Interviewer: The target is a PTS EIIA type-2 domain-containing protein from Verrucomicrobiota.

Target sequence: MTPISDVLQPDHVNLALSAKSRKEAVEAVLSKLNGDPRVTNFAQLEEAVKARNAPAISENGWGICLAHGRTDSVSELVMAAGRVTPGFNCRDVKEPVRLVFVAGIPSAFDSEYLRIVGVIARICRDHHQFDRLLAAKTPEDFIHLLGAAEVKL

Starting binder: GPTVQEFLDRAARSVDTTREGLRYLEAAERSGELAHFTEDHLFNARFVIRAGFALSPEEEAELEALQ

In silico complex, binder last:
């Protein structure tokens, strides 16, 4: 079982996205994976991610967006994350989206991806943990907060 | 009964799309198989299916219309 803190790397976290839309945010976050040695073909990863509409999910006090692409152009599960302040609105949710996650998934990691998505969901529903993620000052702090929150689940 | 992860792994082997996955979850609820699931477990399962399963062309069109 791979902790979420091992799935994200500081180079793949952008805490100051200026995105105004879901498409813009997903593209900006996905770009953080370009150049990662685990991404053997970034163009194919990009195509796989763009082939799916990224769902946005919200409840009172939080809104997030998750995107993914299933492709063998990644050698293992890779993920990037972004924070948008103050967030952007989507018609499919009532709260602004403030966190965006983008994953590349080889077929061998399907079960692991589903688990990580569930971890993200449970962390974001905890308003204290969500607020701490919004307030994180560095990518390292953001990743640490996610890992610490996962342990408490 | 299964854990949330065990249920989701089984669902992912059994159906392909988000809509099919949600129907699969509903059927499991109706059968009583998931009686031990809390509301948080059910939220988690629905979220993972919505975010992690494939969209059918119909589901993609519906989501696109909302954007």
């Amino acid at each position: 079982m791979t902790p979420i803190s091992d799935v994200l790397q500081p180079d793949h976290v952008n805490l100051a996205l200026s995105a105004k839309s879901r498409k813009e945010a997903v593209e900006a976050v996905l770009s953080k994976l370009n150049g990662d040695p685990r991404v053997t073909n970034f163009a194919q990863l990009e195509e796989a991610v763009k082939a799916r509409n990224a769902p946005a999910i919200s409840e009172n006090g939080w809104g997030i967006c998750l995107a993914h692409g299933r492709t063998d152009s990644v050698s293992e599960l890779v993920m990037a994350a972004g924070r948008v302040t103050p967030g952007f609105n989507c018609r499919d949710v009532k709260e602004p989206v403030r966190l965006v996650f983008v994953a590349g998934i080889p077929s061998a990691f399907d079960s692991e991806y589903l688990r990580i998505v569930g971890v993200i969901a449970r962390i974001c529903r905890d308003h204290h943990q969500f607020d701490r993620l919004l307030a994180a000052k560095t990518p390292e702090d953001f990743i640490h907060l996610l890992g610490a929150a996962e342990v408490k689940l | 009964g299964p854990t949330v992860q065990e249920f989701l792994d089984r669902a992912a082997r059994s159906v392909d799309t988000t809509r099919e996955g949600l129907r699969y979850l509903e059927a499991a609820e109706r059968s009583g198989e998931l009686a031990h699931f809390t509301e948080d477990h059910l939220f988690n399962a629905r979220f993972v299916i919505r975010a992690g399963f494939a969209l059918s062309p119909e589901e993609e069109a519906e989501l696109e219309a909302l954007q």

Designer: Every structure and binding change here is computed rather than measured.

Interviewer: Does replacing D with Q at binder position 9, and A with D at 51, do anything to binding?

Designer: Yes, predicted binding weakens greatly. D9 originally hydrogen-bonds to target S111, while A51 sits near target P55, Y113 and V117. No reliable complex emerges, perhaps because aspartate brings charge into greasy surroundings.

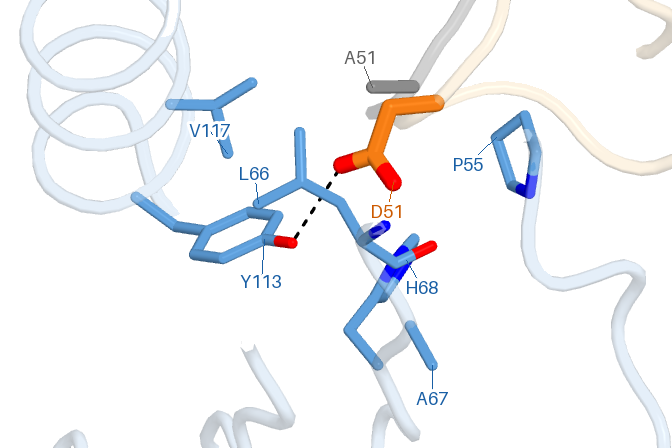
A to D at position 51 near target P55, Y113 and V117, with old side chain gray, new orange and target blue. Each close-up shows one of several predicted models, with close polar atoms joined by dashes; some don't hold up in repeat predictions, and the text doesn't count them.

Interviewer: Your verdict on N to D at position 44 with G to E at 52: help, hindrance or neither?

Designer: A major predicted hindrance. In helix 3, N44 lies against target G118 and R122, and G52's backbone hydrogen-bonds to target R70. The variant finds no convincing placement; position 52 may lack room for glutamate.

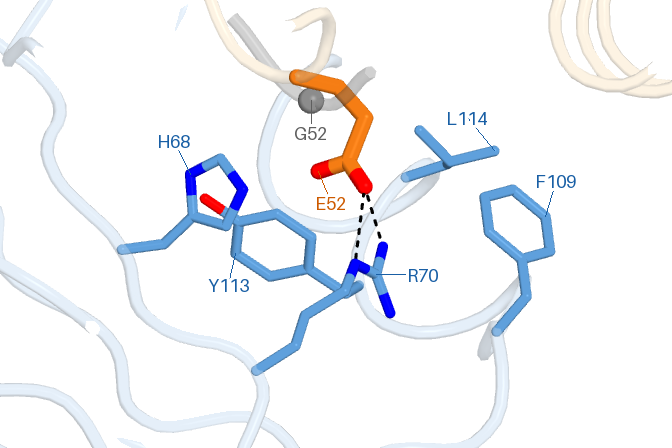
G to E at position 52, with target H68, R70 and Y113.

Interviewer: Do F to L at position 53 and Q to L at 67 strengthen the hold?

Designer: No, it is predicted to be far weaker. Loop residue F53 covers target L114, whereas Q67 is peripheral. Losing the aromatic ring is the likelier problem, but the new complex is too uncertain to tell.

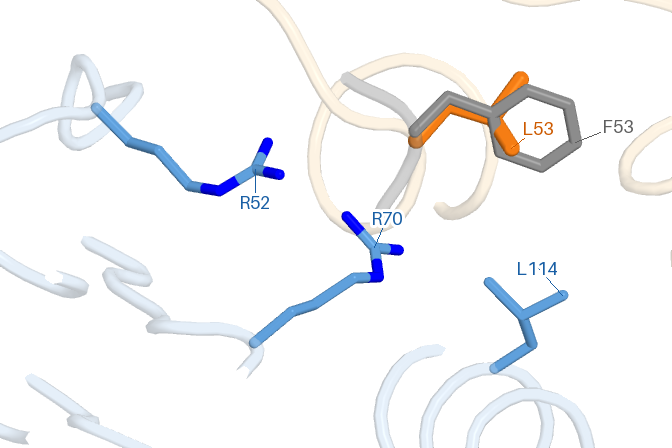
F to L at position 53, with target R52, R70 and L114.

Interviewer: Would D to H at position 9 with L to W at 66 beat the starting design?

Designer: Probably not; it is predicted to fall far short. H9 keeps the hydrogen bond to target S111, but binder Q5 loses its own. W66 leans on target R91 without leucine's backbone bond there or its contact with target D92.

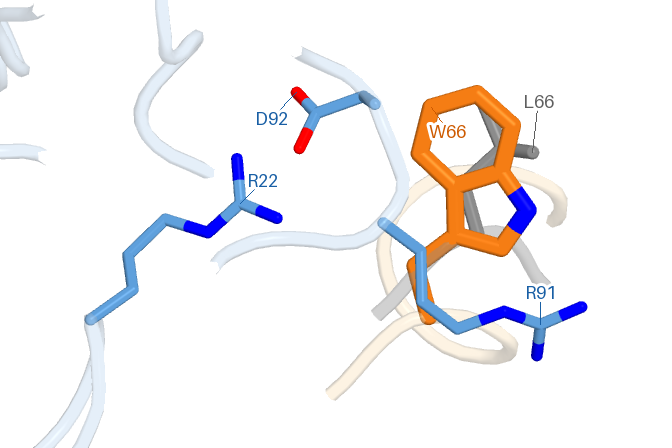
L to W at position 66, with target R91 and D92.

Interviewer: I need something at least as good as the start. Does N to E at position 44 with L to P at 55 clear that bar?

Designer: Yes, the prediction surpasses it, making this the working design. E44 keeps asparagine's contacts and adds a salt bridge to target R122, a plausible benefit. Binder residue 55 also switches from target N53 to R52, so credit is uncertain.

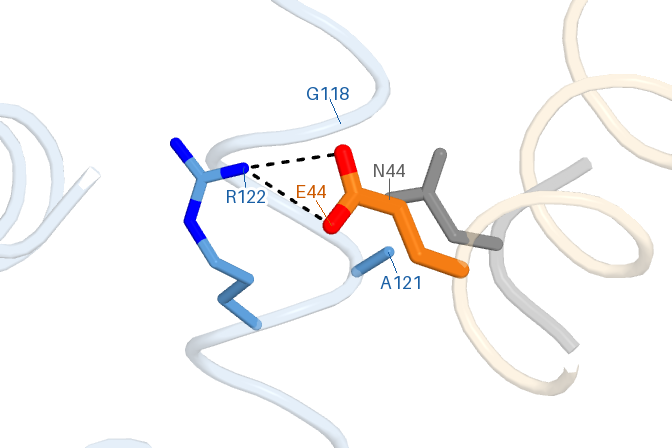
N to E at position 44, with target G118 and R122.

Interviewer: Do F to Y at position 47 and V to I at 48 affect binding?

Designer: Yes, they sharply weaken it in the model. F47 fills a hydrophobic pocket including target W62, I64 and I120. Y47 leaves those residues and hydrogen-bonds to the backbone of target P55 and L66, suggesting its hydroxyl redirects the ring. I48 retains valine's contacts with target L114 and V117.

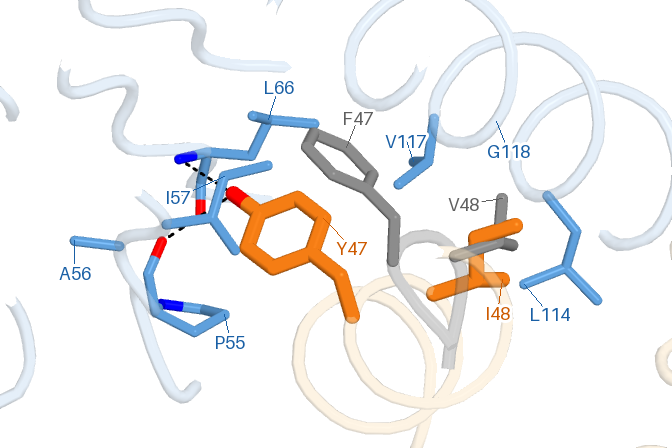
F to Y at position 47 and V to I at 48, with target P55, L66, L114 and V117.

Interviewer: How do you judge F to G at position 47 with E to Q at 64?

Designer: A severe hindrance, computationally. Glycine has nothing to fill F47's pocket, and E64 was hydrogen-bonded to target N53. No dependable pose remains; I suspect the empty pocket.

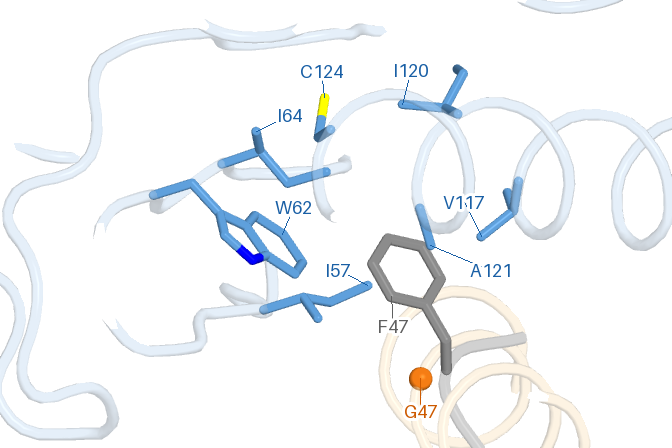
F to G at position 47, with target W62, I64 and I120.

Interviewer: Do F to L at position 43 and E to R at 60 tighten the grip?

Designer: No, the modelled grip is much weaker. The binder shifts, and L43 meets target I57 instead of phenylalanine's partners W62, A121 and R125. R60 loses glutamate's salt bridge to target R52 and hydrogen bonds to N53, possibly through charge repulsion.

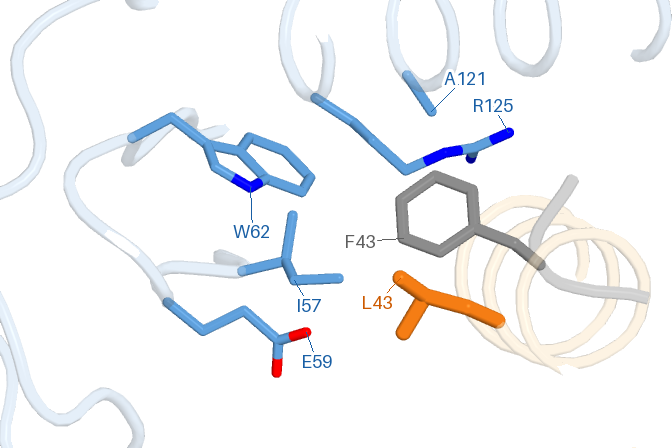
F to L at position 43, with target I57, W62 and R125.

Interviewer: Would T to R at position 18 with D to Y at 40 outperform the working design?

Designer: Most likely, going by the prediction, and both carry forward. Y40 trades a salt bridge with target R125 for packing against it, as aromatic rings often do with arginine. R18 grazes target P55 through I57, where threonine made no lasting contact. Either could contribute.

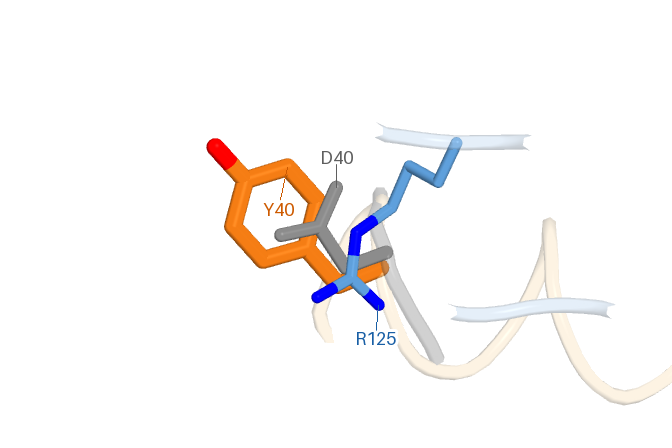
D to Y at position 40, with target R125.

Interviewer: Does R to L at position 18 with E to Q at 60 at least match it?

Designer: No, it falls far below in the prediction. R18's contacts are light, but E60 in helix 4 grips target R52 and N53. The variant has no trustworthy pose, hinting that glutamate's charge matters.

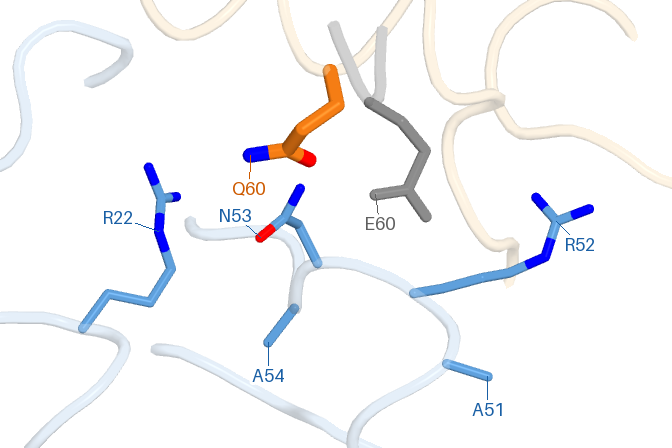
E to Q at position 60, overlaid on the earlier pose, with target R52 and N53.

Interviewer: Do P to M at position 55 and L to M at 66 change anything?

Designer: Yes, predicted binding strengthens, giving a new working design. The binder's proline only skims target R52 and N53, whereas flexible M55 settles against target N53 and P55, which may explain the gain. M66 keeps contact with target R91 but gives up D92.

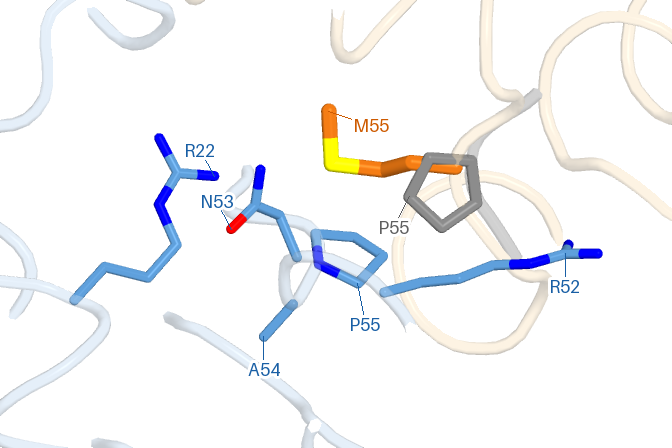
P to M at position 55, with target R52, N53 and P55.

Interviewer: Is F to Y at position 47 with L to I at 63 a help or a hindrance?

Designer: A clear predicted hindrance. Y47 stays in the pocket but loses target W62 and V117 while meeting E59, again suggesting the hydroxyl fits poorly. I63 presses closer to target D92 than leucine does, and binder E60 loses a hydrogen bond to target N53.

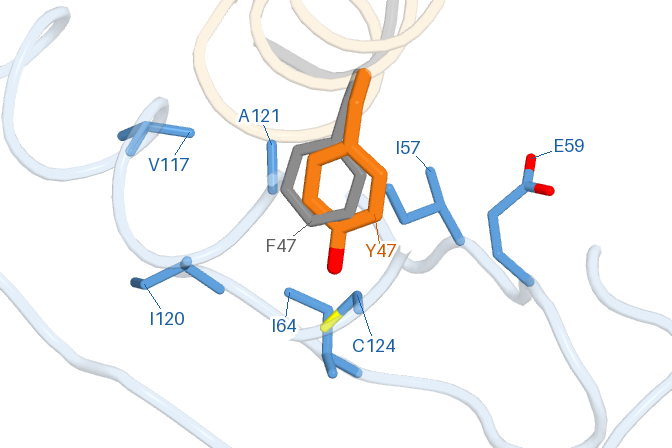
F to Y at position 47, with target I57, E59 and V117.

Interviewer: Do A to F at position 12 and M to L at 55 strengthen binding?

Designer: No, predicted binding stays roughly level, so neither is kept. L55 preserves methionine's contacts. F12 reaches well beyond alanine, to target R70, D110, Y113 and L114, but binder F53 loses target L114 and Q5 loses a bond to target S111. These changes may cancel.

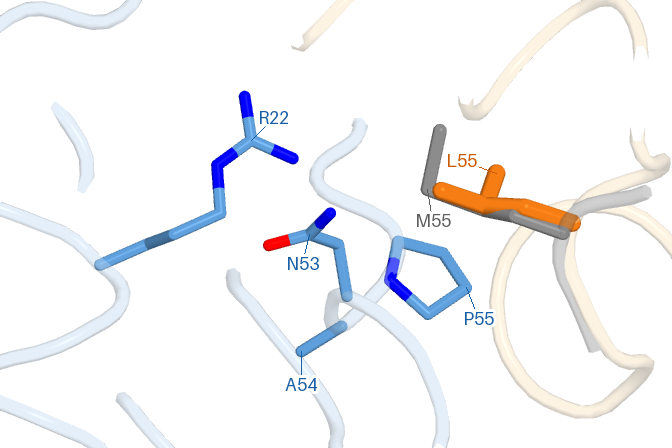
M to L at position 55, with target N53 and P55.

Interviewer: If built, would F to D at position 47 with Q to R at 67 come out ahead?

Designer: Probably not; the model puts it far behind. D47 abandons the pocket for a salt bridge with target R125, apparently a poor substitute for hydrophobic burial. R67, like glutamine, only brushes target R91.

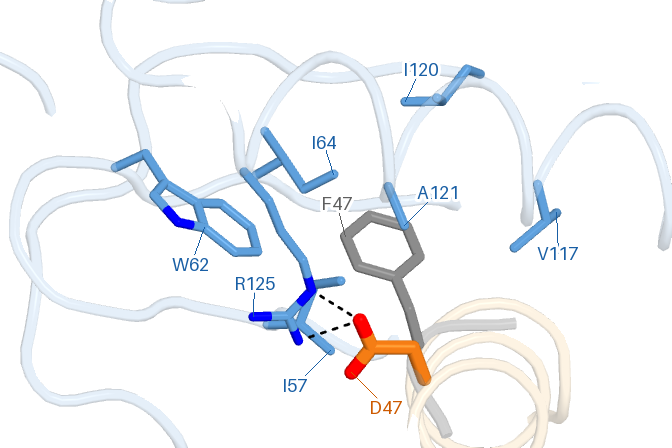
F to D at position 47, with target W62, I120 and R125.

Interviewer: Does A to S at position 51 with F to D at 53 meet the working design's standard?

Designer: No, it is predicted to miss badly. A51 nestles against target I57 and L66, and F53 against L114. No credible complex forms, plausibly because both replacements put polar groups against hydrophobic surface.

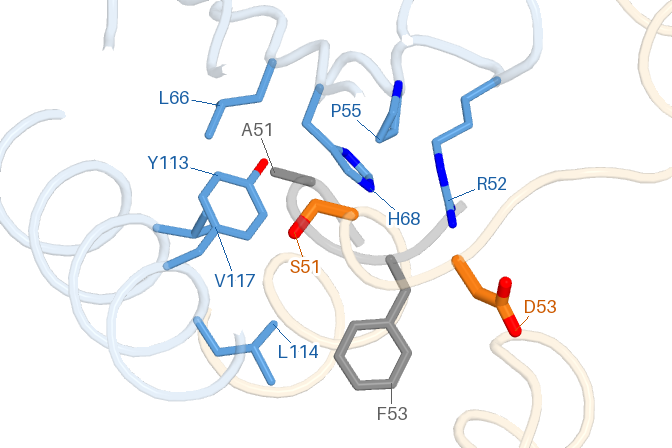
A to S at position 51 and F to D at 53, with target L66 and L114.

Interviewer: Do G to L at position 52 and M to Y at 55 make any difference?

Designer: Yes, computed binding drops steeply. L52 contacts target L114, which glycine does not, while binder F53 loses that contact, suggesting crowding. Y55 keeps target P55 but trades N53 for a hydrogen bond with D92.

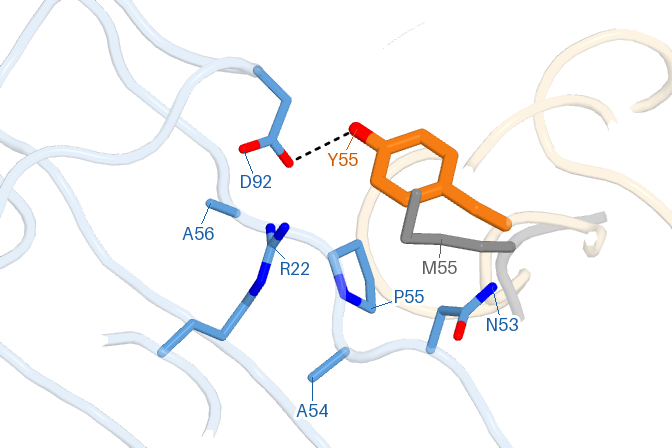
M to Y at position 55, with target N53, P55 and D92.

Interviewer: And your verdict on Q to T at position 5 with M to T at 55?

Designer: A large predicted hindrance. Q5 in helix 1 hydrogen-bonds to target S111 and rests against R115; threonine seems too short to reach. T55 swaps methionine's packing for a backbone bond to target R52.

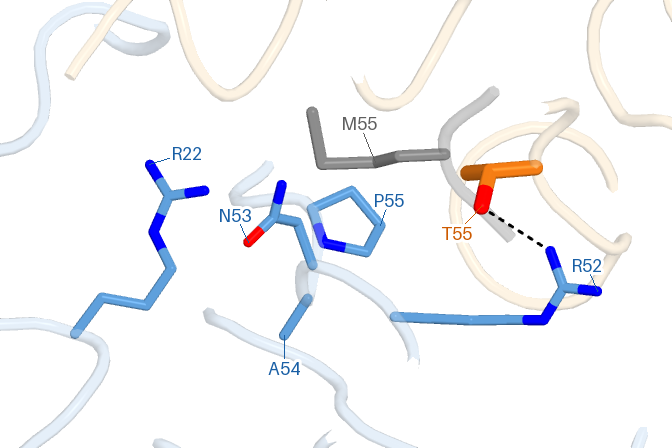
M to T at position 55, with target R52, N53 and P55.

Interviewer: Do A to S at position 12 and T to S at 17 improve the hold?

Designer: No, the predicted hold is about the same, and neither is kept. Residue 12 just grazes target L114 either way, and residue 17 stays clear of the target.

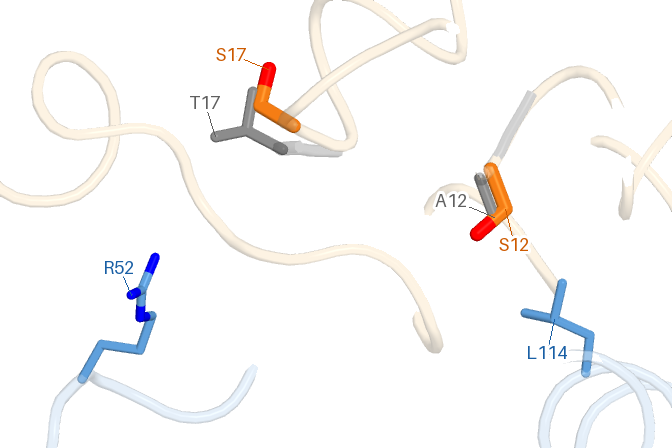
A to S at position 12 and T to S at 17, with target R52 and L114.

Interviewer: Which design is best overall?

Designer: The working design with R18, Y40, E44, M55 and M66, predicted to bind far better than the start: GPTVQEFLDRAARSVDTRREGLRYLEAAERSGELAHFTEYHLFEARFVIRAGFAMSPEEEAELEAMQ

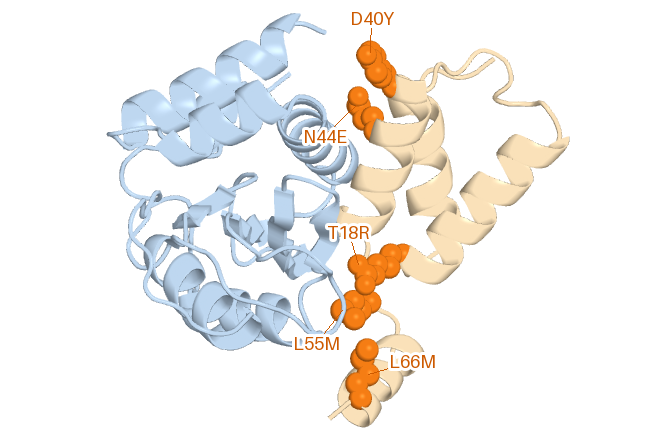
The final complex, target pale blue and binder pale orange, with changed side chains as orange spheres.

Interviewer: What does this target want from a binder?

Designer: The predictions favor a hydrophobic center on helix 3: F47 in the pocket around target W62, I64 and I120, flanked by binder F43, V48 and a small nonpolar A51. They also favor glycine at 52, F53 over target L114, and methionine or perhaps leucine at 55.

Around that center, they favor Q5 bonding to target S111, Y40 against target R125, E44 paired with target R122, and E60 gripping target R52 and N53.

They disfavor tyrosine, glycine or aspartate at 47, polar residues at 51 and 53, bulk at 52, a shortened side chain at 5 and loss of the acid at 60. Because replacements come in pairs, each individual preference remains an inference.